# Substitutions in a nanobody against uracil-DNA glycosylase

The target was uracil-DNA glycosylase from Hyphomicrobiales.

Target sequence: MTVHTVRAALADFRDANPPGGWADLPFFHDGRADGVAARVDTEIAAGTAITPSPENVFNALTLTPLAQTRVVILGQDPYPTPGDAHGLAFSYVGARRLPASLKVIFTEMAENCACIMPRTGDLSHWARQGVLLLNTALTTQAGRSGAHLRIGWDALTDEVIGALARQERGIVFMLWGARAIARAEQVAAHAGDTGHLVLTSGHPSPLNRKRDFRGNRHFAIANDWLHAGGQAPIDWCLHD

Starting nanobody (VHH), numbered sequentially along the chain: EVQLVESGGGLVQAGGSLRLSCVASGIIVSLSMLAWYRQPPGNERDWVATIYKKKARYADSVKGRFTVSRDNAKNTLYLQMNSLEPEDTATYYCWDTFNGIWGQGTLVTVSS

Predicted starting complex, target first:
Amino acid sequence: MTVHTVRAALADFRDANPPGGWADLPFFHDGRADGVAARVDTEIAAGTAITPSPENVFNALTLTPLAQTRVVILGQDPYPTPGDAHGLAFSYVGARRLPASLKVIFTEMAENCACIMPRTGDLSHWARQGVLLLNTALTTQAGRSGAHLRIGWDALTDEVIGALARQERGIVFMLWGARAIARAEQVAAHAGDTGHLVLTSGHPSPLNRKRDFRGNRHFAIANDWLHAGGQAPIDWCLHD
Amino acid sequence: EVQLVESGGGLVQAGGSLRLSCVASGIIVSLSMLAWYRQPPGNERDWVATIYKKKARYADSVKGRFTVSRDNAKNTLYLQMNSLEPEDTATYYCWDTFNGIWGQGTLVTVSS
Repeated sequence: MTVHTVRAALADFRDANPPGGWADLPFFHDGRADGVAARVDTEIAAGTAITPSPENVFNALTLTPLAQTRVVILGQDPYPTPGDAHGLAFSYVGARRLPASLKVIFTEMAENCACIMPRTGDLSHWARQGVLLLNTALTTQAGRSGAHLRIGWDALTDEVIGALARQERGIVFMLWGARAIARAEQVAAHAGDTGHLVLTSGHPSPLNRKRDFRGNRHFAIANDWLHAGGQAPIDWCLHD
Repeated sequence: EVQLVESGGGLVQAGGSLRLSCVASGIIVSLSMLAWYRQPPGNERDWVATIYKKKARYADSVKGRFTVSRDNAKNTLYLQMNSLEPEDTATYYCWDTFNGIWGQGTLVTVSS
């Protein structure tokens, strides 16, 4: 059955939540999630198209449960063109050419991991291996980047980062660009000597004129870190 | 320019001890993620130990026998190897994880 509202998607997400899962965070049971869902659903009812489709709004949290998260990659908000986003940061399921930022990411990943450049942009393979691909805002209006950055989604992202920072296992935080890097202060406040790895670099967008994403080695460094902590590496290579 | 220079290898009898050094330039050892690897004759490089901030991790085969440490004033990484076994015979390499740079290696031979 197709889910047509964020409220319905939220109900499905709560019903599927395991004990200690993401929906146990205060955001999901103190009214805030319901408030944000209602705000977005008001826009849907008024005829505003939103992205991703409601059934995919919580996809990052569904595909990468708290207990299985090993790496975090943060984005801002979904691709604004309908059909492009499916609830994972940077992940692209549209029918057109891959987004420029994603091509830059893939070039670095392929060099780090000695793999073939992917032709498709679906990052679900990473998510299923414990890579949390989380946007600061889980929705936006079609054609309008940033439209939902200030409607309350950021409180969820803060709680997710806090919950991960409190984990005893080592988490790798990959923070790309100034806005993602600003969240490093939050991780540092929680991390102490917990053994997390925080990696920072410039944003992969072509609009980043410093061009300082390439050469960051984050995919290789993350795997070295995971291996040293007794964990299996992430298979970053995508098979078309 | 990042350079890593290992030293301290040599011939040692089984049960003996040896300390390897890795002198670094172009990086600050206390801010780096540094590791030791070893390559036994005719085999691939194997991970031995990693140190980052206040934490050290070890391969199971060396736990309790090897200790990684550093001297920040000398910008040097150490590997203290105790209770050496013939299976520890290898060329030992220092690795700078952040920059992807290897040292040239130092040979350790453990005789029975």

Every statement about binding here rests on scoring the interfaces of predicted structures, so both structures and outcomes were computed rather than measured.

## Design 1: G100→I

G100, in the binder's CDR3, only grazed target R217 before it was replaced with isoleucine. Predicted affinity fell sharply, and the starting design remained the current lead. The variant could not be placed on the target with confidence. Glycine allows backbone shapes that a β-branched residue resists, so the substitution may have distorted the loop.

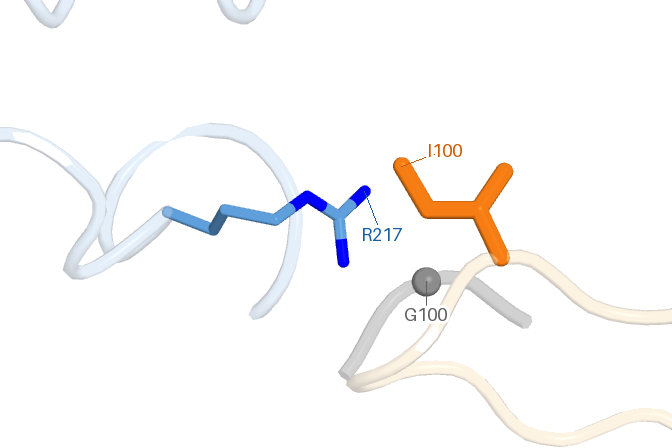
G100→I beside target R217, with the old side chain in gray, the new one in orange and the target in blue. In every panel, a dashed line is a polar contact in that particular model; the text counts only contacts that most of the models share.

## Design 2: Y52→F and G100→L

Binder Y52, in CDR2, lay against target L197 and W225. It became phenylalanine, while G100, at the edge of target R217, became leucine. Together they were predicted to weaken binding greatly, and neither was kept. No reliable binding arrangement emerged. Bulk at position 100 was again a plausible cause, although the loss of the tyrosine hydroxyl could also have contributed.

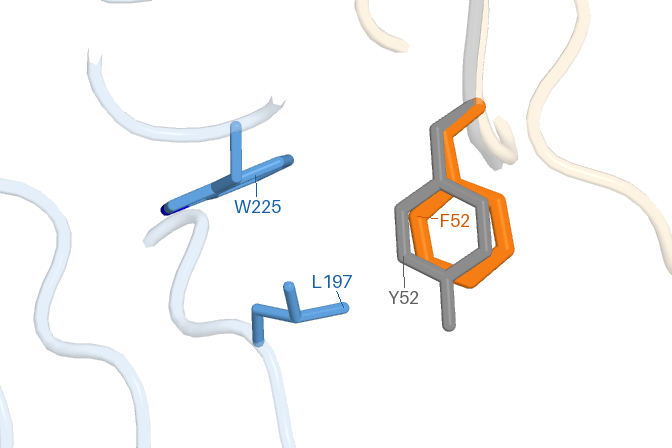
Y52→F, laid onto the earlier design's pose, with target L197 and W225.

## Design 3: F98→M

Methionine replaced CDR3 residue F98, which rested on target I221 and made a backbone hydrogen bond to target R217. The design was inferior by the score and was set aside. Its position on the target was uncertain. Methionine is hydrophobic but flexible, and may have been a poor substitute for a rigid, flat ring against the target's helix.

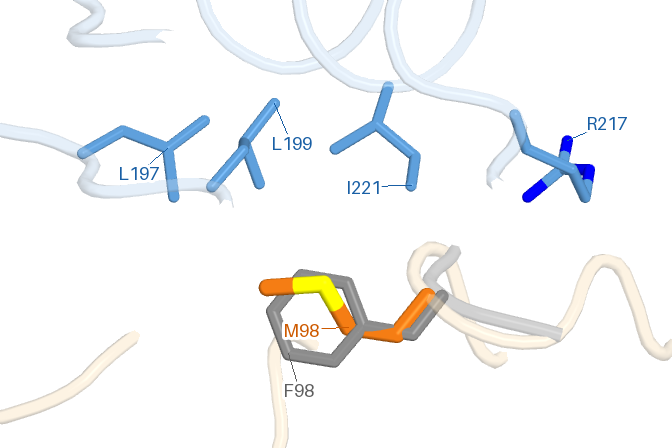
F98→M with target L197, L199, R217 and I221.

## Design 4: A56→I and T97→S

Binder A56, in CDR2, had no consistent contact with the target. T97, in CDR3, touched target I221 and D224 and made a backbone hydrogen bond to target R217. With A56→I and T97→S, predicted affinity rose, and this design became the current lead.

S97 kept the backbone bond, gave up the contact with I221 and gained a hydrogen bond to D224. I56 still had no steady partner. Elsewhere, binder M33 reached target D224 and binder R57 bonded to the backbone of target H227, while binder W47 lost touch with target A228. The unbranched serine may have aimed its hydroxyl at the carboxylate more easily, but an indirect contribution from I56 could not be excluded.

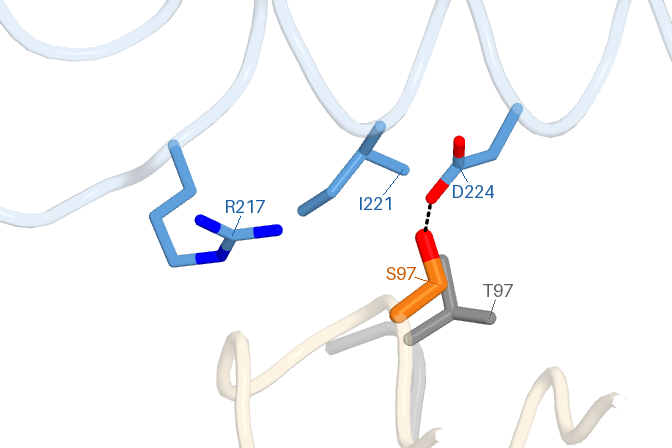
T97→S with target R217, I221 and D224.

## Design 5: K53→R and S97→D

In the current lead, CDR2 residue K53 hydrogen-bonded to the backbone of target D193, and S97 bonded to target R217 and D224. Changing them to arginine and aspartate, respectively, was predicted to weaken binding, so the lead stood.

R53 held no steady contact. D97 formed a salt bridge with R217 but also put a negative charge next to D224, and binder W95 lost its hydrogen bond to that aspartate. Repulsion may have outweighed the new salt bridge, though the bond lost at position 53 offered another explanation.

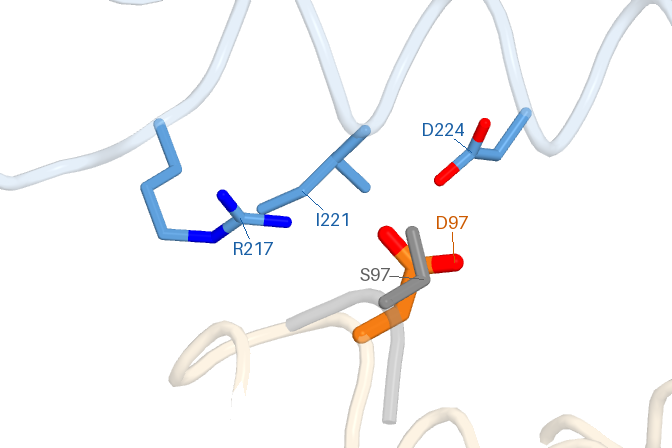
S97→D with target R217, I221 and D224.

## Design 6: K55→R

Binder K55, in CDR2, made only glancing contact with target W225. Substituting arginine left predicted affinity essentially unchanged, and the current lead kept its lysine. R55 settled more fully against W225, as a flat guanidinium group can against an aromatic ring, but that contact apparently added little in this setting.

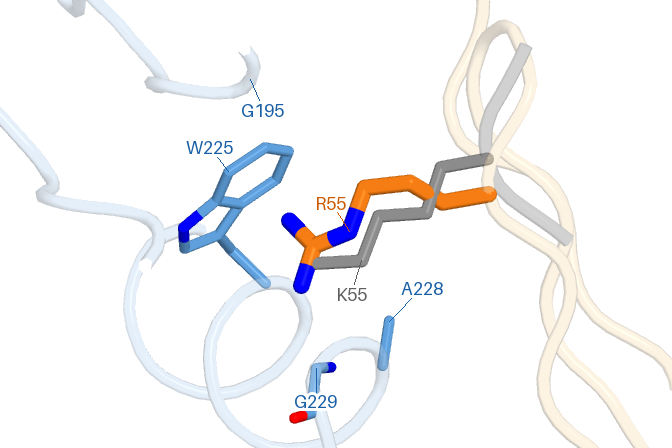
K55→R with target G195, W225, A228 and G229.

## Design 7: Y52→L and S97→T

Leucine replaced binder Y52, which covered target L197 and W225, and S97, hydrogen-bonded to target D224, reverted to threonine. By the score, the result was far inferior to the current lead and was dropped.

L52 touched W225 but not L197, and binder F98 lost L197 as well. T97 regained target I221 but lacked the hydrogen bond to D224. Both the uncovered hydrophobic patch and the missing bond were likely costs, and their shares could not be separated.

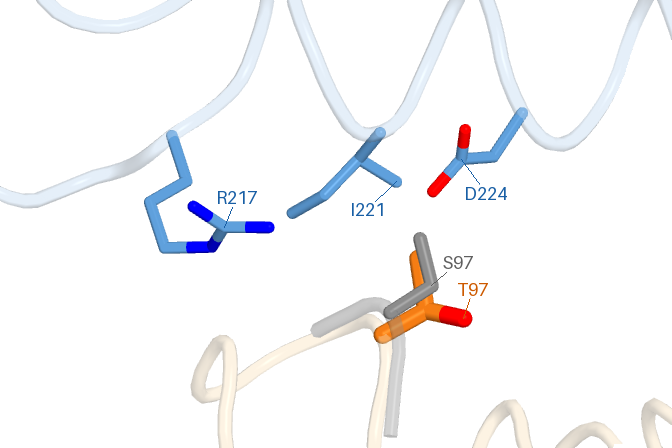
S97→T with target R217, I221 and D224.

## Design 8: N99→I and G100→D

The CDR3 neighbours N99 and G100 each brushed target R217, and they became isoleucine and aspartate. A large fall in predicted affinity followed, leaving the current lead in place.

D100 lay against R217 without forming a salt bridge, and I99 remained marginal. Binder W95 lost its hydrogen bond to target D224, S97 lost its packing there, and binder R57 moved its hydrogen bond from the backbone of target H227 to that of W225. One or both substitutions may have reshaped CDR3 and loosened its hold on D224.

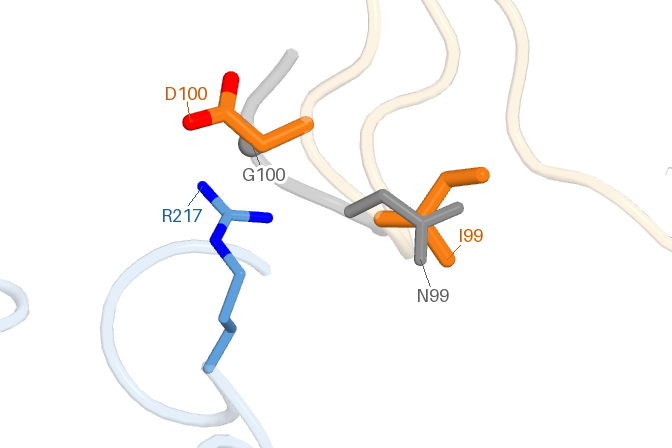
N99→I and G100→D with target R217.

## Design 9: S97→A

Alanine removed the hydroxyl of binder S97, a hydrogen-bond partner of target D224. This was predicted to weaken binding, and serine was retained. A97 still touched D224 and kept the backbone bond to target R217, but the hydrogen bond to D224 disappeared, as did the one from binder R57 to target H227. As a lone substitution, it supported the inference that the hydroxyl mattered and that small size was not enough.

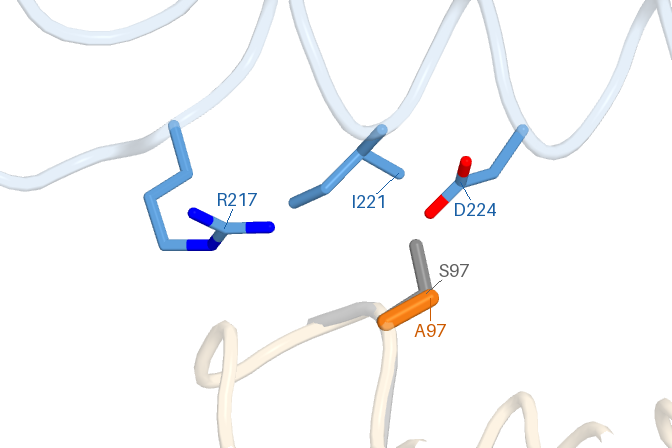
S97→A with target R217, I221 and D224.

## Design 10: N99→S

Binder N99, which scarcely reached target R217, was shortened to serine. Predicted affinity fell steeply, and the substitution was discarded. The complex could not be modelled with confidence. The faint original contact did not explain so large a loss; asparagine may instead have supported the shape of CDR3.

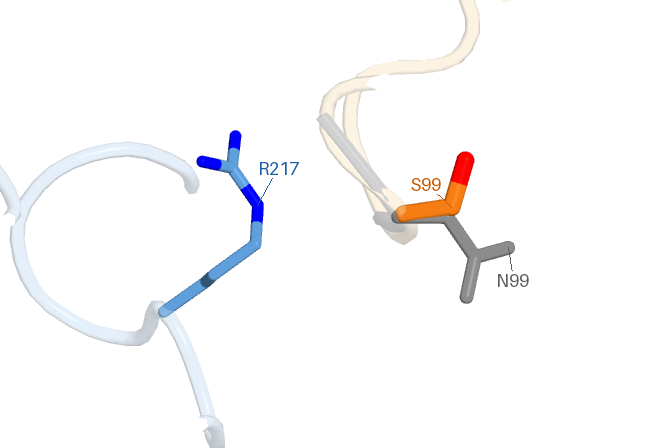
N99→S, laid onto the earlier design's pose, with target R217.

## Design 11: F98→L

In the current lead, binder F98 spanned target L197 and I221 and made a backbone hydrogen bond to target R217. The leucine variant proved far inferior by the score and was not carried forward. It had no dependable placement on the target. Together with F98→M, this suggested that the site needed the breadth of an aromatic ring as well as hydrophobicity.

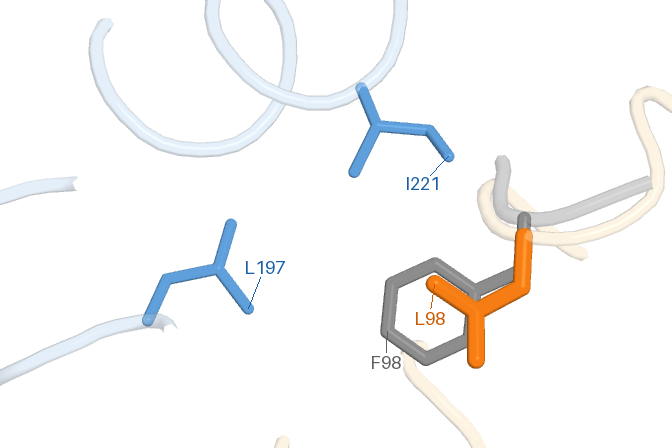
F98→L with target L197 and I221.

## Design 12: R57→Y

CDR2 residue R57 ran along target A228, G229 and G230 and hydrogen-bonded to the backbone of target H227. Replacing it with tyrosine was predicted to strengthen binding, and Y57 joined I56 and S97 in the current lead.

Y57 lay on A228 and G229 without the hydrogen bond. Binder W47 recovered its contact with A228, while binder M33 lost target D224. Alanine and glycine leave a shallow surface on the target's helix, which a flat ring probably covered better than a flexible, charged chain had.

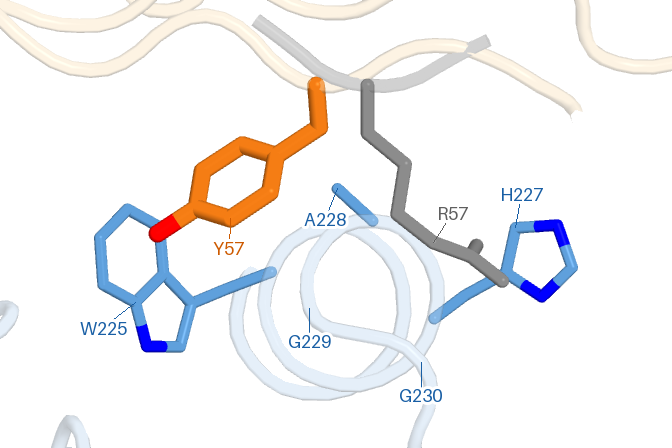
R57→Y with target W225, H227, A228, G229 and G230.

## Design 13: Y52→F and S97→T

Binder Y52, still against target L197 and W225, became phenylalanine, and S97, still bonded to target D224, became threonine. Predicted affinity fell relative to the current lead, and both were rejected.

F52 kept L197 but lost W225, and binder M33 gained a contact with L197. T97 again touched target I221 and lacked the hydrogen bond to D224. This fitted a preference for serine, although the lost tryptophan contact could also have been responsible.

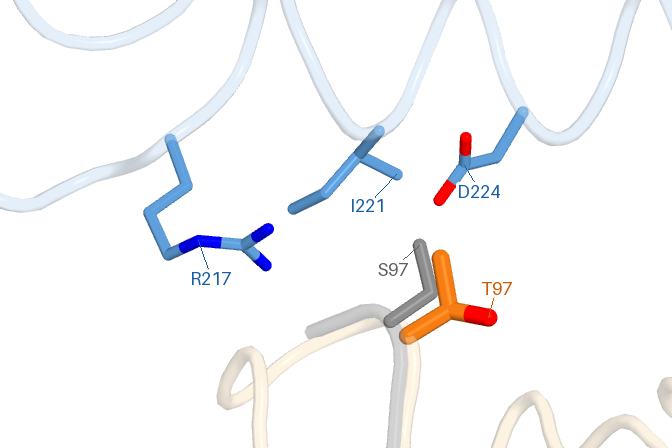
S97→T with target R217, I221 and D224.

## Design 14: Y57→F and F98→E

Phenylalanine replaced binder Y57, which sat on target A228 and G229, and glutamate replaced F98, which sat on target L197 and I221. The score placed this design below the current lead, which stayed as it was.

F57 preserved the tyrosine's contacts, and binder M33 regained target D224. E98 kept I221 but lost L197. A carboxylate on a hydrophobic patch seemed the likelier cost, in line with the other replacements of F98, though it was not tested alone.

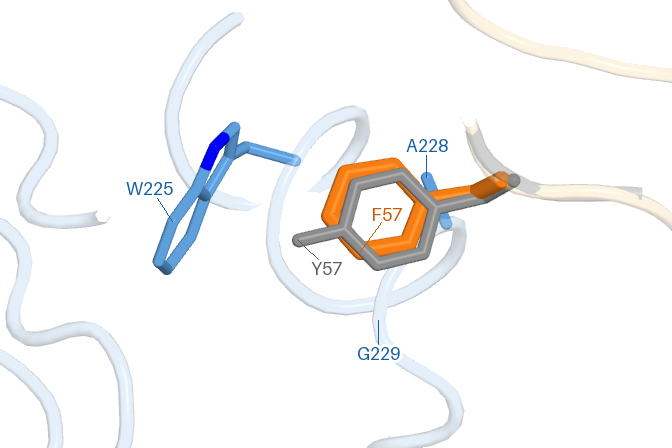
Y57→F with target W225, A228 and G229.

## Design 15: K55→R and Y57→F

Binder K55, now just skimming target G195, became arginine, and Y57, on target A228 and G229, became phenylalanine. Predicted affinity rose, and the pair was carried into the current lead.

R55 lay against G195 and hydrogen-bonded to its backbone. F57 added target W225 to its contacts, and binder M33 again met target D224. Arginine may have anchored the target's loop while phenylalanine extended the nonpolar contact on the helix. K55→R alone had been neutral when position 57 was arginine, so any benefit from it probably depended on context, and neither substitution could be credited separately.

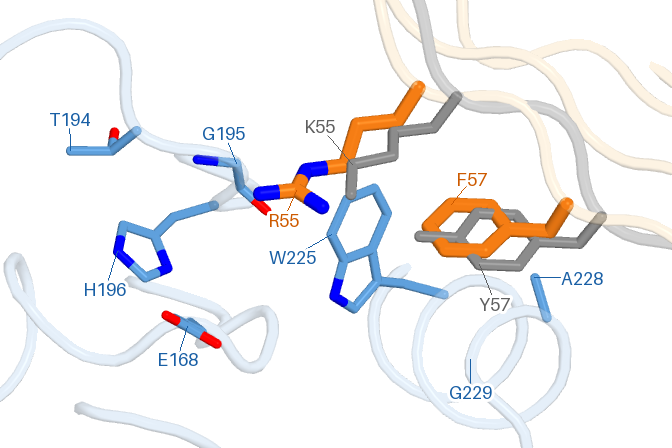
K55→R and Y57→F with target E168, T194, G195, H196, W225, A228 and G229.

## The resulting nanobody: K55→R, A56→I, R57→F and T97→S

Design 15 was the best overall. Its predicted affinity was far above that of the starting design, and its interface was modelled with confidence.

Final sequence: EVQLVESGGGLVQAGGSLRLSCVASGIIVSLSMLAWYRQPPGNERDWVATIYKKRIFYADSVKGRFTVSRDNAKNTLYLQMNSLEPEDTATYYCWDSFNGIWGQGTLVTVSS

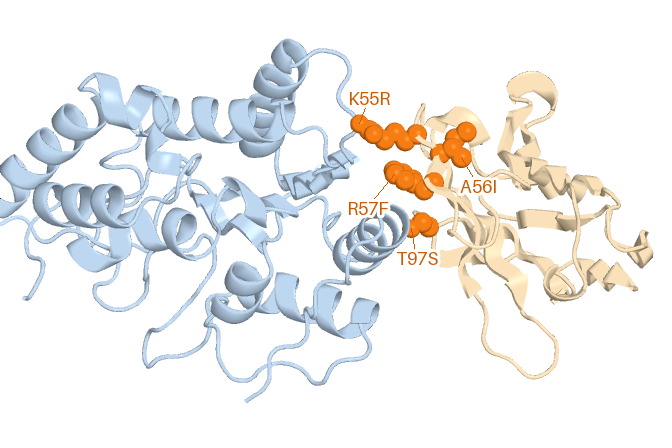
The whole final complex, with the target in pale blue, the binder in pale orange and the side chains that differ from the start as orange spheres.

## What the predictions favored for this target

In the binder's CDR3, the predictions favored phenylalanine at 98, covering target L197, L199 and I221, and a small hydroxyl side chain at 97. S97 and W95 both hydrogen-bonded to target D224, while positions 97 and 98 made backbone bonds to target R217. Binder N99 and G100 were best left alone despite their faint contacts, probably because they shaped the loop.

In CDR2, the favored residue at 57 was aromatic, lying over target A228 and G229, and the best combination paired F57 with R55, which bonded to the backbone of target G195. Tyrosine remained at 52, bridging target L197 and W225, although it was only ever changed alongside another residue. Binder M33, W47 and T50 added packing on the target's helix, and binder K54 formed a salt bridge with target D193, but none of these was varied.

The predictions argued against non-aromatic residues at 98 and against removing the hydroxyl at 97, adding bulk at 100 or replacing N99. On the weaker evidence of paired substitutions, they also disfavored threonine or a negative charge at binder position 97, beside target D224.